User: The target is a UPF0175 family protein from Leptospira, possibly a single domain of it: MSLLQIEIPDHLLLAINETEDSLKNDLKFEFAKHLFTKGKFTLTQAAEFSSLDLKTFMQKISRDGIPVIDYDSDDLDSELSLLK

The starting design is a 93-residue minibinder: MELRDLFYGHVWVLWKHFPDDEEVENIARKVEEKIAGLSPEEAIDVYEEGIEELYELLLELSEGDEELKEEMKIDFRRMGVNFRREKRKVLSQ

Computed backbone of the complex, before any changes:
């Protein structure tokens, strides 16, 4: 387990207007979502990094418009089966 | 993408439309319990059995809404293609 420290200017922290715990959770979720979208995290890894169970993580990214299932565009067999 | 992620892709097809359904949750929990301590290769049959159970539940939950049923069947089949592709990778090492 690794600990990272982040400095935030006080005036920006005030503008965010969140508790420290809420901000930490938002930062972890948003970064996990980003890494999932970039393909750097699997769905399971992103949920783990967010400290969320898998169902909650999937629901949250779905509400943000992120596809929970991101098929590779070269899944030609899947696309061809849809043409039946 | 890992087999576990792809299994949960099948679960999501149902959860997306029926987020509060307890039987979906029960199937997912049963699969998680059975795969504990198994290698990916050993877990394949467990995942496939769970996927079959999820498909039967899909048909039951979507009864009376043929448009939703067809949408869910298409998504489920797409996940099946991805799952079988990953299965082949796991078995070929």
């Amino acid at each position: 387990m690794s600990l990272l420290q982040i400095e935030i200017p006080d005036h920006l922290l005030l503008a965010i207007n969140e508790t420290e715990d809420s901000l930490k959770n938002d930062l972890k979720f948003e970064f996990a979502k980003h890494l999932f979208t970039k393909g750097k995290f699997t769905l399971t890894q992103a949920a783990e990094f967010s400290s969320l169970d898998l169902k909650t993580f999937m629901q949250k990214i779905s509400r943000d418009g992120i596809p929970v299932i991101d098929y590779d565009s070269d899944d030609l067999d899947s696309e061809l089966s849809l043409l039946k | 993408m890992e087999l576990r992620d792809l299994f949960y892709g099948h679960v999501w097809v149902l959860w997306k439309h029926f987020p509060d359904d307890e039987e979906v949750e029960n199937i997912a929990r049963k699969v998680e319990e059975k795969i504990a301590g198994l290698s990916p290769e050993e877990a394949i049959d467990v995942y496939e059995e769970g996927i079959e159970e999820l498909y039967e539940l899909l048909l039951e939950l979507s009864e009376g809404d043929e448009e939703l049923k067809e949408e869910m069947k298409i998504d489920f089949r797409r996940m099946g293609v991805n799952f079988r592709r990953e299965k082949r990778k796991v078995l070929s090492q």

Where do they meet?

Reply: All structures and binding effects here are computational predictions, not experimental measurements. The binder's first helix lies against the target's Thr44, a helical stretch from Leu54 to Ser62, and loop residues Val68 and Ile69. Its second helix reaches the target's Lys55, and its fourth meets the target's Ile69 and Tyr71.

User: Call the best design so far the parent sequence. Would mutating the binder's Gly37 to Glu and Arg78 to Lys change its binding?

Reply: No, predicted binding is essentially the same, so neither mutation is kept. Position 37 sits in a loop and makes no lasting target contact with either residue. In helix 4, Lys78 rests against the target's Tyr71 as arginine does, and also reaches its Leu76. The binder's Val81 and Arg85 gain contacts too, without evident benefit.

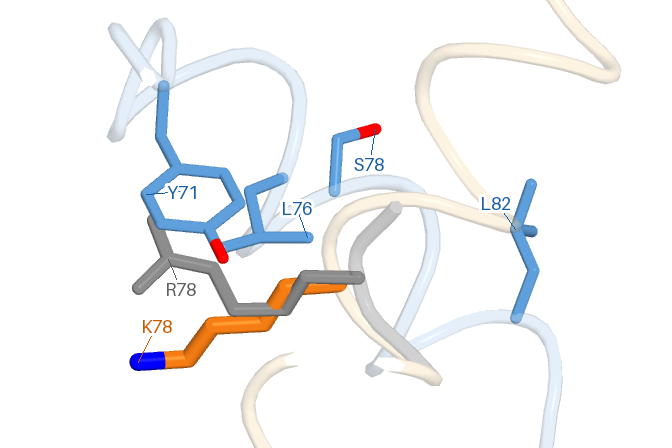
Arg78 to Lys near the target's Tyr71 and Leu76, with the old side chain gray, the new one orange and target residues blue. Dashes in these pictures mark polar contacts in a single prediction; some don't hold up in repeat predictions, and the text doesn't count them.

User: What happens to binding if we go with Asp5 to Gln and Asp75 to Val?

Reply: Predicted binding gets much weaker. In the parent sequence, Asp5 in helix 1 hydrogen-bonds to the side chain and backbone of the target's Thr44, while Asp75 in helix 4 has a backbone hydrogen bond with the target's Tyr71. The variant cannot be placed reliably, and either mutation could be responsible.

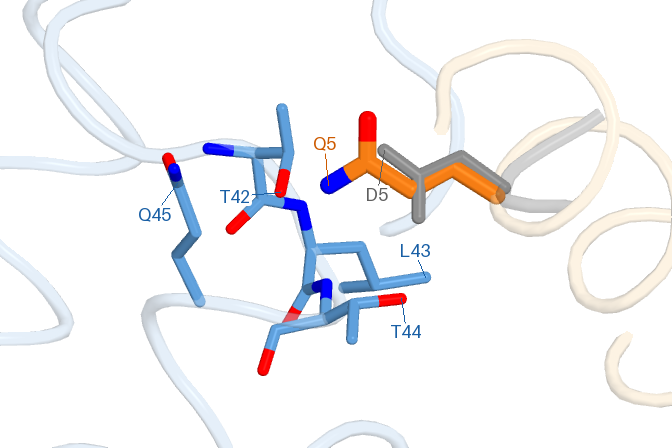
Asp5 to Gln, overlaid on the earlier pose, near the target's Thr42 to Gln45.

User: Is it correct to say that Arg78 to Lys alone outperforms the parent sequence?

Reply: No, predicted performance is on par. Lysine preserves the positive charge and the contact with the target's Tyr71, and adds its Leu76. The binder shifts and picks up other contacts, but Arg78 stays.

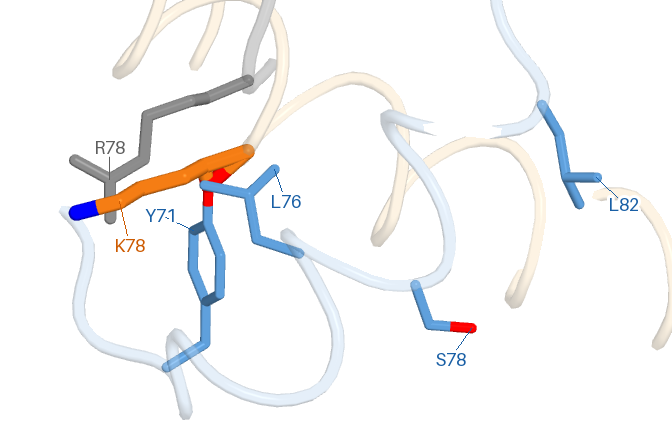
Arg78 to Lys beside the target's Tyr71, Leu76, Ser78 and Leu82.

User: Tell me whether Asp20 to Glu with Arg78 to Lys makes binding better or worse.

Reply: Neither; modelled binding looks about equal. Loop position 20 has no stable target contact with either acid. Lys78 again touches the target's Tyr71 and Leu76, while the binder's Asp75 loses its backbone hydrogen bond.

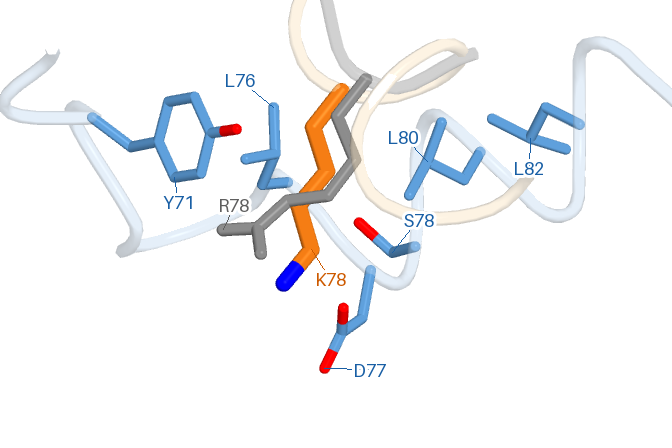
Arg78 to Lys among target residues including Tyr71, Leu76 and Leu80.

User: Would Arg4 to Leu with Arg77 to Lys make the binder bind any differently?

Reply: No, essentially no differently in the prediction. Position 4 in helix 1 trades a hydrogen bond to the target's Thr44 for packing against it. Arg77 in helix 4 sits near the like charge of the target's Lys84, whereas Lys77 grazes the target's Leu80 in a shifted pose. Gains and losses may cancel.

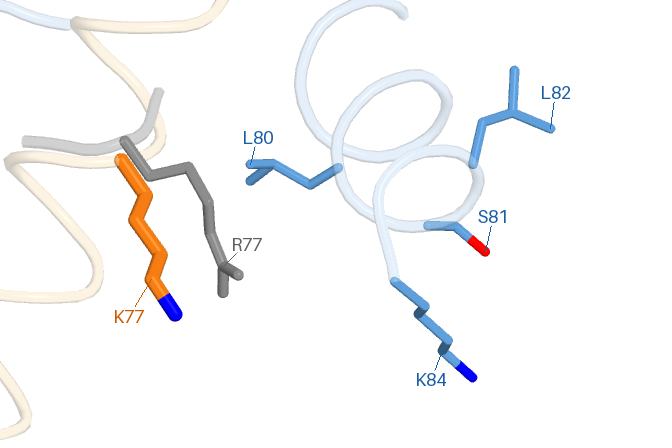
Arg77 to Lys near the target's Leu80 and Lys84.

User: What happens with Tyr8 to Asp?

Reply: Predicted binding gets weaker, so the parent sequence stands. Tyr8 in helix 1 leans on the target's Leu54, and the variant has no dependable pose. Replacing a broad ring with a small charged group may remove packing that this sequence needs.

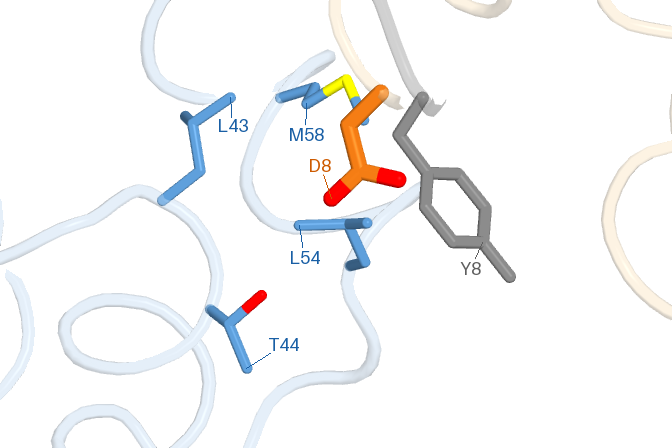
Tyr8 to Asp near the target's Thr44 and Leu54.

User: Does Glu25 to Asp with Met79 to Leu outperform the parent sequence?

Reply: Yes, it is predicted to bind better, and it becomes the parent sequence. In helix 2, Asp25 keeps the salt bridge to the target's Lys55 with a shorter side chain. In helix 4, Leu79 covers the target's Ile69 and Tyr71, where methionine meets only Ile69. The binder's Val81 gains the target's Leu76, and its Asp75 loses the backbone hydrogen bond. Both new side chains are less flexible, which may help, but their effects are not separated.

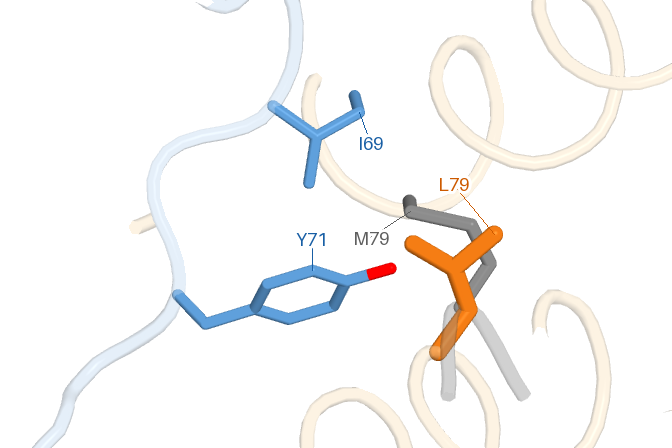
Met79 to Leu beside the target's Ile69 and Tyr71.

User: Tell me whether Asp5 to Met leaves binding better or worse.

Reply: Far worse, as computed. In this parent sequence, Asp5 only brushes the target's Thr42, Leu43 and Ile69, yet the variant has no reliable placement. Such light contacts do not explain so large a loss, though the spot may favor a short, polar side chain.

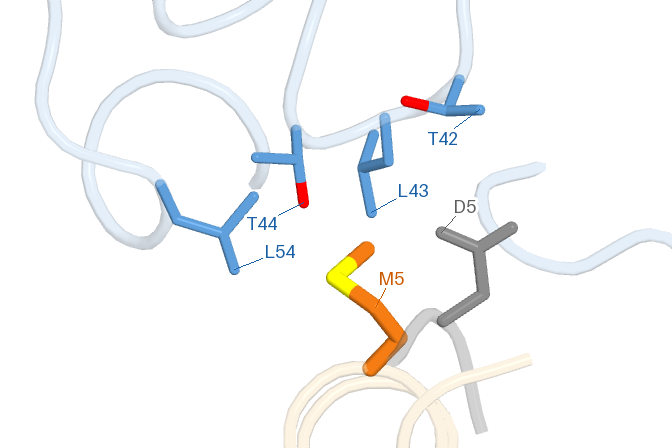
Asp5 to Met near the target's Thr42, Leu43 and Thr44.

User: Would Met1 to Ser make any difference?

Reply: No, expected binding is essentially unchanged. The terminal Met1 touches the target's Asp70, a contact that serine gives up, while the binder's Asp5 gains a hydrogen bond to the backbone of the target's Leu43. Met1 stays, though it seems dispensable.

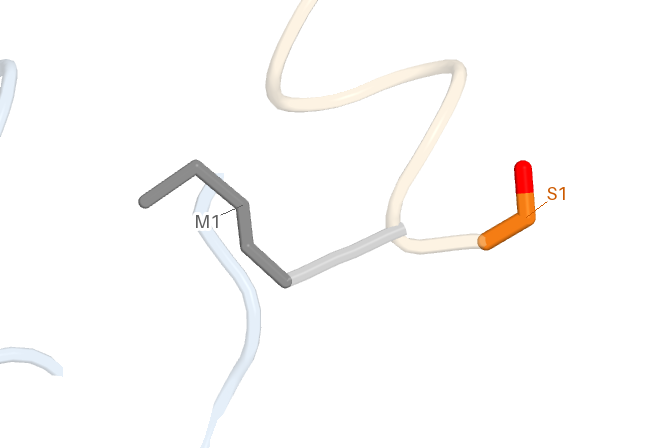
Met1 to Ser, with the old binder overlaid on the new pose and no target residue near enough to draw.

User: What happens if we try Tyr8 to Asp on the current parent sequence?

Reply: Predicted binding improves, and Asp8 is carried forward. Like tyrosine, it lies against the target's Leu54. The binder's Asp5 settles against the target's Thr42, and its Arg4 leaves the target's Thr44. The same mutation hurts without Asp25 and Leu79, so these may support an arrangement that suits the smaller residue. The contacts alone do not explain the reversal.

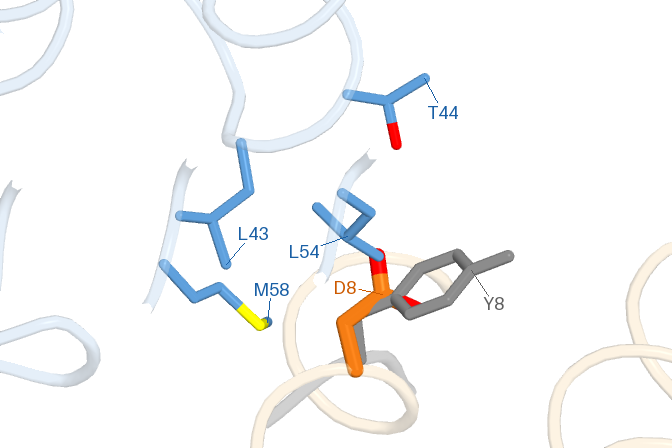
Tyr8 to Asp beside the target's Leu43, Thr44, Leu54 and Met58.

User: Is it correct that Asp8 to Tyr with Ser62 to Glu outperforms the parent sequence?

Reply: No, it is predicted to underperform. Either residue at position 8 contacts the target's Leu54, and the binder's position 62, in helix 3, has no lasting contact before or after. Given the previous trial, restoring tyrosine is the likelier cause.

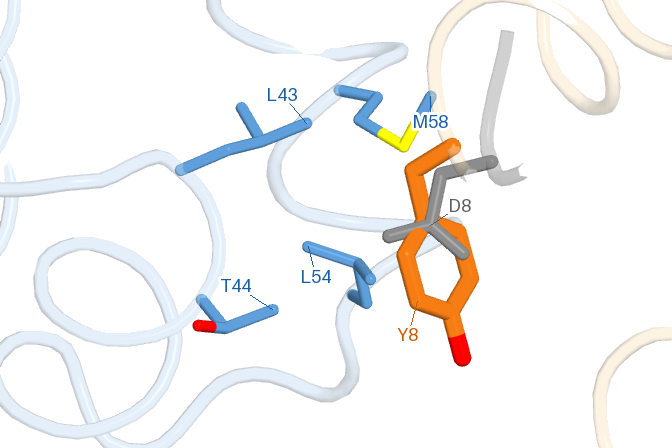
Asp8 to Tyr near the target's Thr44 and Leu54.

User: Tell me whether Asn82 to His is better or worse for binding.

Reply: Neither; the predictions look about equal. Asn82 in helix 4 skims the target's Tyr71, while the larger histidine packs against the target's Tyr71 and Asp75. The added contact brings no clear advantage, so Asn82 stays.

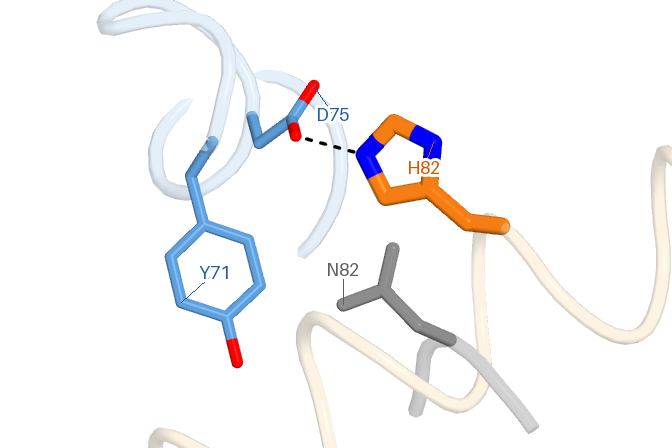
Asn82 to His beside the target's Tyr71 and Asp75.

User: Would Trp15 to Tyr leave the binder binding any differently?

Reply: Yes, far more weakly in the prediction. Trp15 in helix 1 lies across the target's Lys55 and Met58, and the variant finds no trustworthy pose. Tyrosine is also aromatic, but its single ring probably cannot cover those long side chains as tryptophan's two rings do.

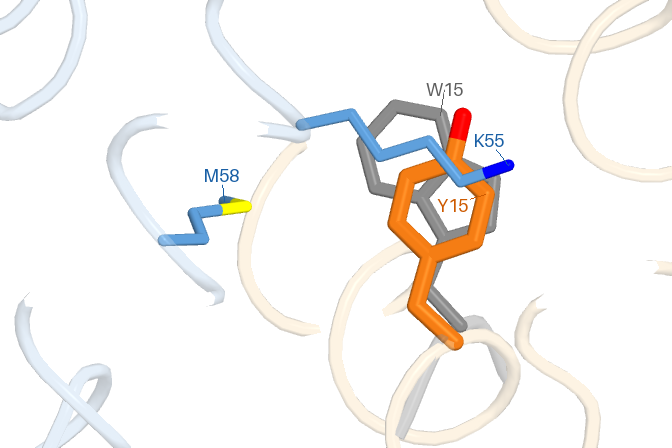
Trp15 to Tyr, overlaid on the earlier pose, near the target's Lys55 and Met58.

User: What happens if we go with Gly9 to Asn and Ala28 to Tyr?

Reply: Modelled binding improves, and both join the parent sequence. In helix 1, Asn9 packs against the target's Ile69, which glycine hardly reaches. In helix 2, Tyr28 extends to the target's Leu54, where alanine has no stable contact. The pose shifts, and the binder's Asp8 gains a hydrogen bond to the target's Thr44. Filling spare room plausibly helps, but the credit belongs to the pair.

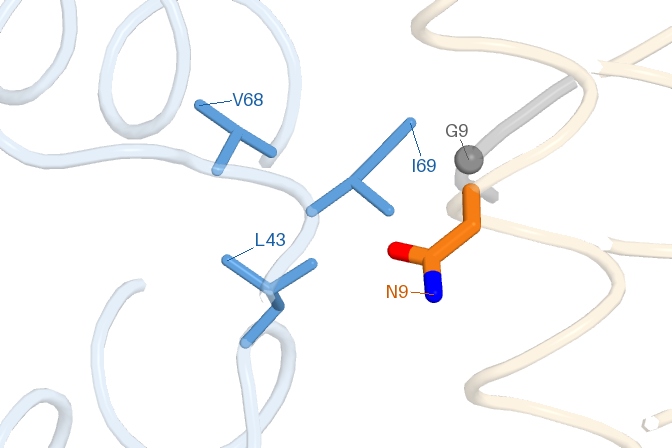
Gly9 to Asn near the target's Leu43, Val68 and Ile69.

User: Does Ile74 to Glu outperform the parent sequence?

Reply: No, computed binding is on par, and Ile74 stays. This helix 4 position makes no persistent target contact with either side chain, which probably explains why it tolerates a charge.

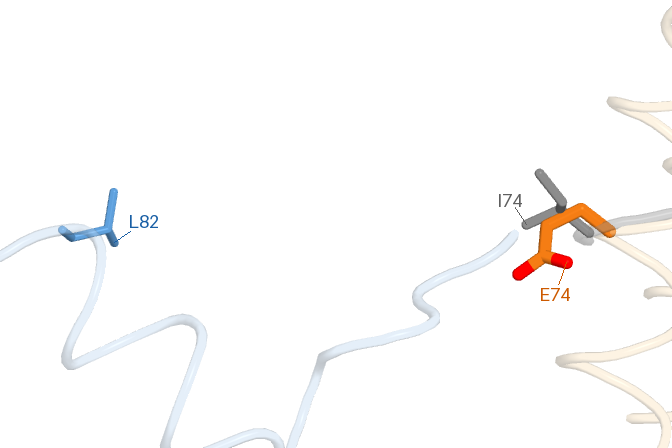
Ile74 to Glu with the target's Leu82.

User: Tell me whether Asp25 to Pro with Arg85 to Ile leaves binding better or worse.

Reply: Much worse, by prediction. In the parent sequence, Asp25 pairs with the target's Lys55, and Arg85 in helix 4 just grazes the target's Asp74. The variant cannot be positioned with confidence. Proline removes the negative charge and may distort helix 2, making it the likelier culprit, though Ile85 may contribute.

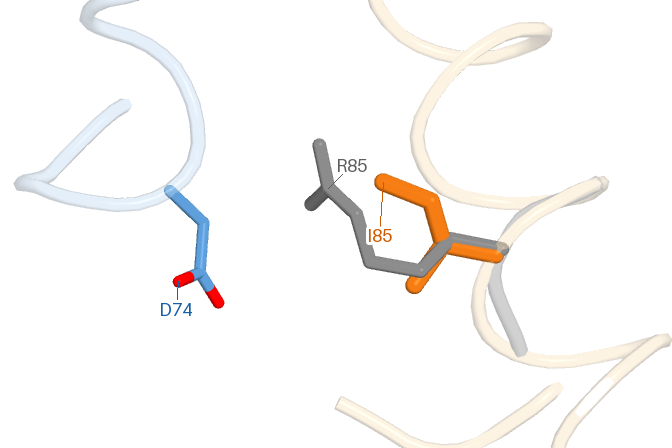
Arg85 to Ile, overlaid on the earlier pose, near the target's Asp74.

User: Would Asp8 to Lys with Asn9 to Ser change binding?

Reply: Yes, it is predicted to be far weaker. Yet Lys8 retains the hydrogen bond to the target's Thr44 and the packing against its Leu54, Ser9 still meets its Ile69, and the binder's Asp5 and Arg85 gain contacts. None of this explains the loss. The longer, oppositely charged residue at 8 or the smaller one at 9 could be responsible.

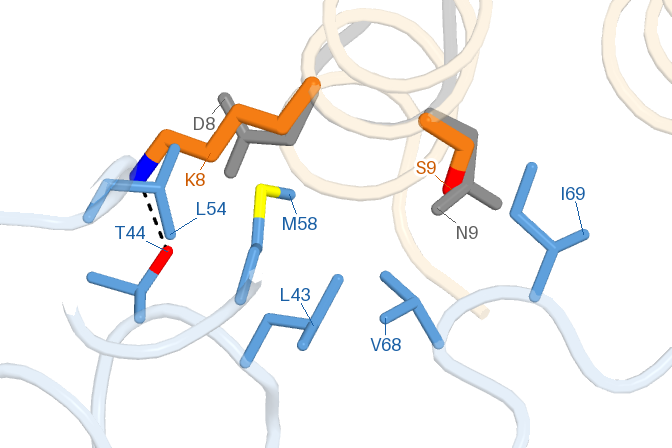
Asp8 to Lys and Asn9 to Ser near the target's Thr44, Leu54 and Ile69.

User: What happens with Trp12 to Tyr and Asn82 to His?

Reply: Expected binding gets much weaker. Trp12 in helix 1 nestles among the target's Met58, Gln59, Ser62, Val68 and Ile69. Tyrosine keeps the three hydrophobic partners and hydrogen-bonds to that serine, but loses Gln59. The binder's position 82 goes from brushing the target's Asp74 to resting on its Tyr71. Since His82 alone is neutral in an earlier parent sequence, the smaller ring at 12 is the probable cause.

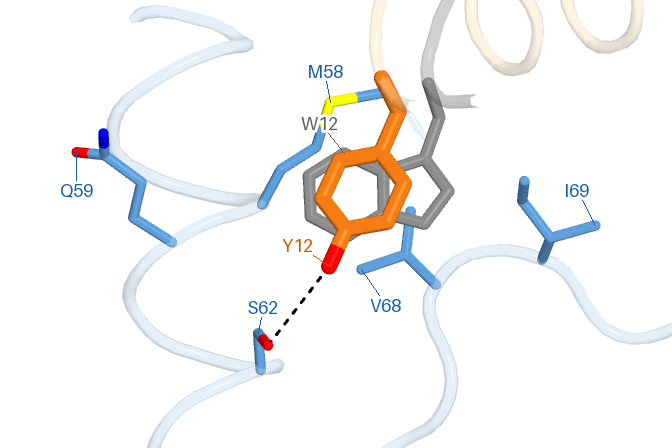
Trp12 to Tyr among the target's Met58, Gln59, Ser62, Val68 and Ile69.

User: Is it correct that Arg78 to Met outperforms the parent sequence?

Reply: No, predicted performance is on par, so Arg78 stays. Methionine also lies against the target's Tyr71, and the binder's Asp75 gains a backbone hydrogen bond with that tyrosine. Arginine, lysine and methionine all serve, suggesting that a long side chain matters more here than charge.

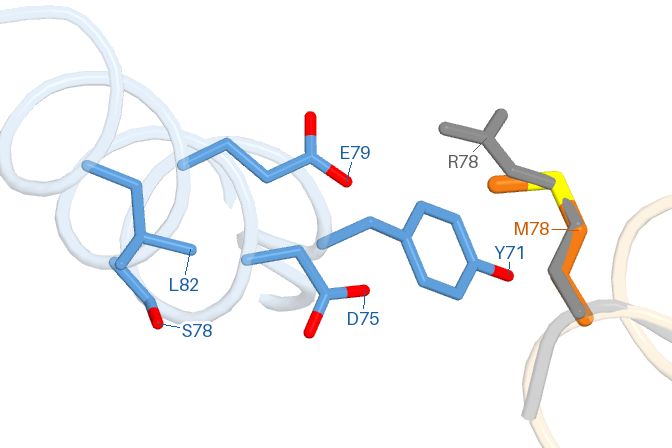
Arg78 to Met near target residues including Tyr71, Asp75 and Glu79.

User: Which design is best overall?

Reply: It carries Tyr8 to Asp, Gly9 to Asn, Glu25 to Asp, Ala28 to Tyr and Met79 to Leu. It is predicted to bind far better than the start, with a confidently modelled interface.

Its sequence is: MELRDLFDNHVWVLWKHFPDDEEVDNIYRKVEEKIAGLSPEEAIDVYEEGIEELYELLLELSEGDEELKEEMKIDFRRLGVNFRREKRKVLSQ

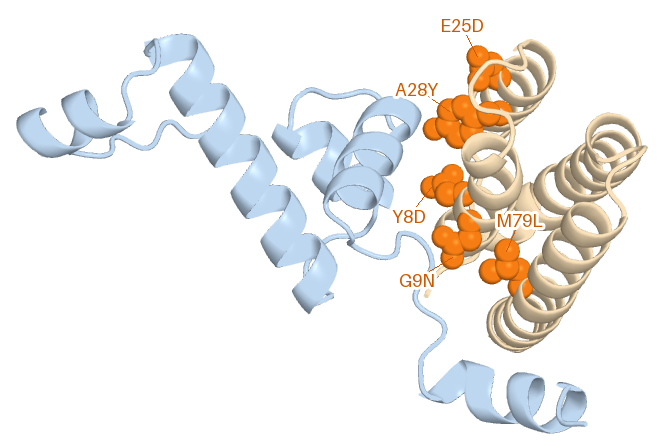
The whole final complex, with the target pale blue, the binder pale orange and side chains that differ from the start as orange spheres.

User: What does this target want from a binder?

Reply: The predictions favor tryptophans at binder positions 12 and 15, the first spanning the target's Met58, Val68 and Ile69, the second covering its Leu54, Lys55 and Met58. They favor short acidic side chains at 5, by the target's Thr42, and at 25, paired with its Lys55. Aspartate also suits position 8, by the target's Thr44, but only once Asp25 and Leu79 are present. Leu79 and Asn9 against the target's Ile69, and Tyr28 against its Leu54, complete the interface, though these three and Asp25 are supported only as members of pairs.

The predictions argue against shrinking either tryptophan to tyrosine or putting a longer, neutral residue at 5. With less certainty about the individual mutations, they also disfavor proline at 25 and lysine at 8 combined with serine at 9. Binder positions 1, 74, 78 and 82 tolerate the substitutions tried, but extra contact at 78 or 82 does not by itself improve predicted binding.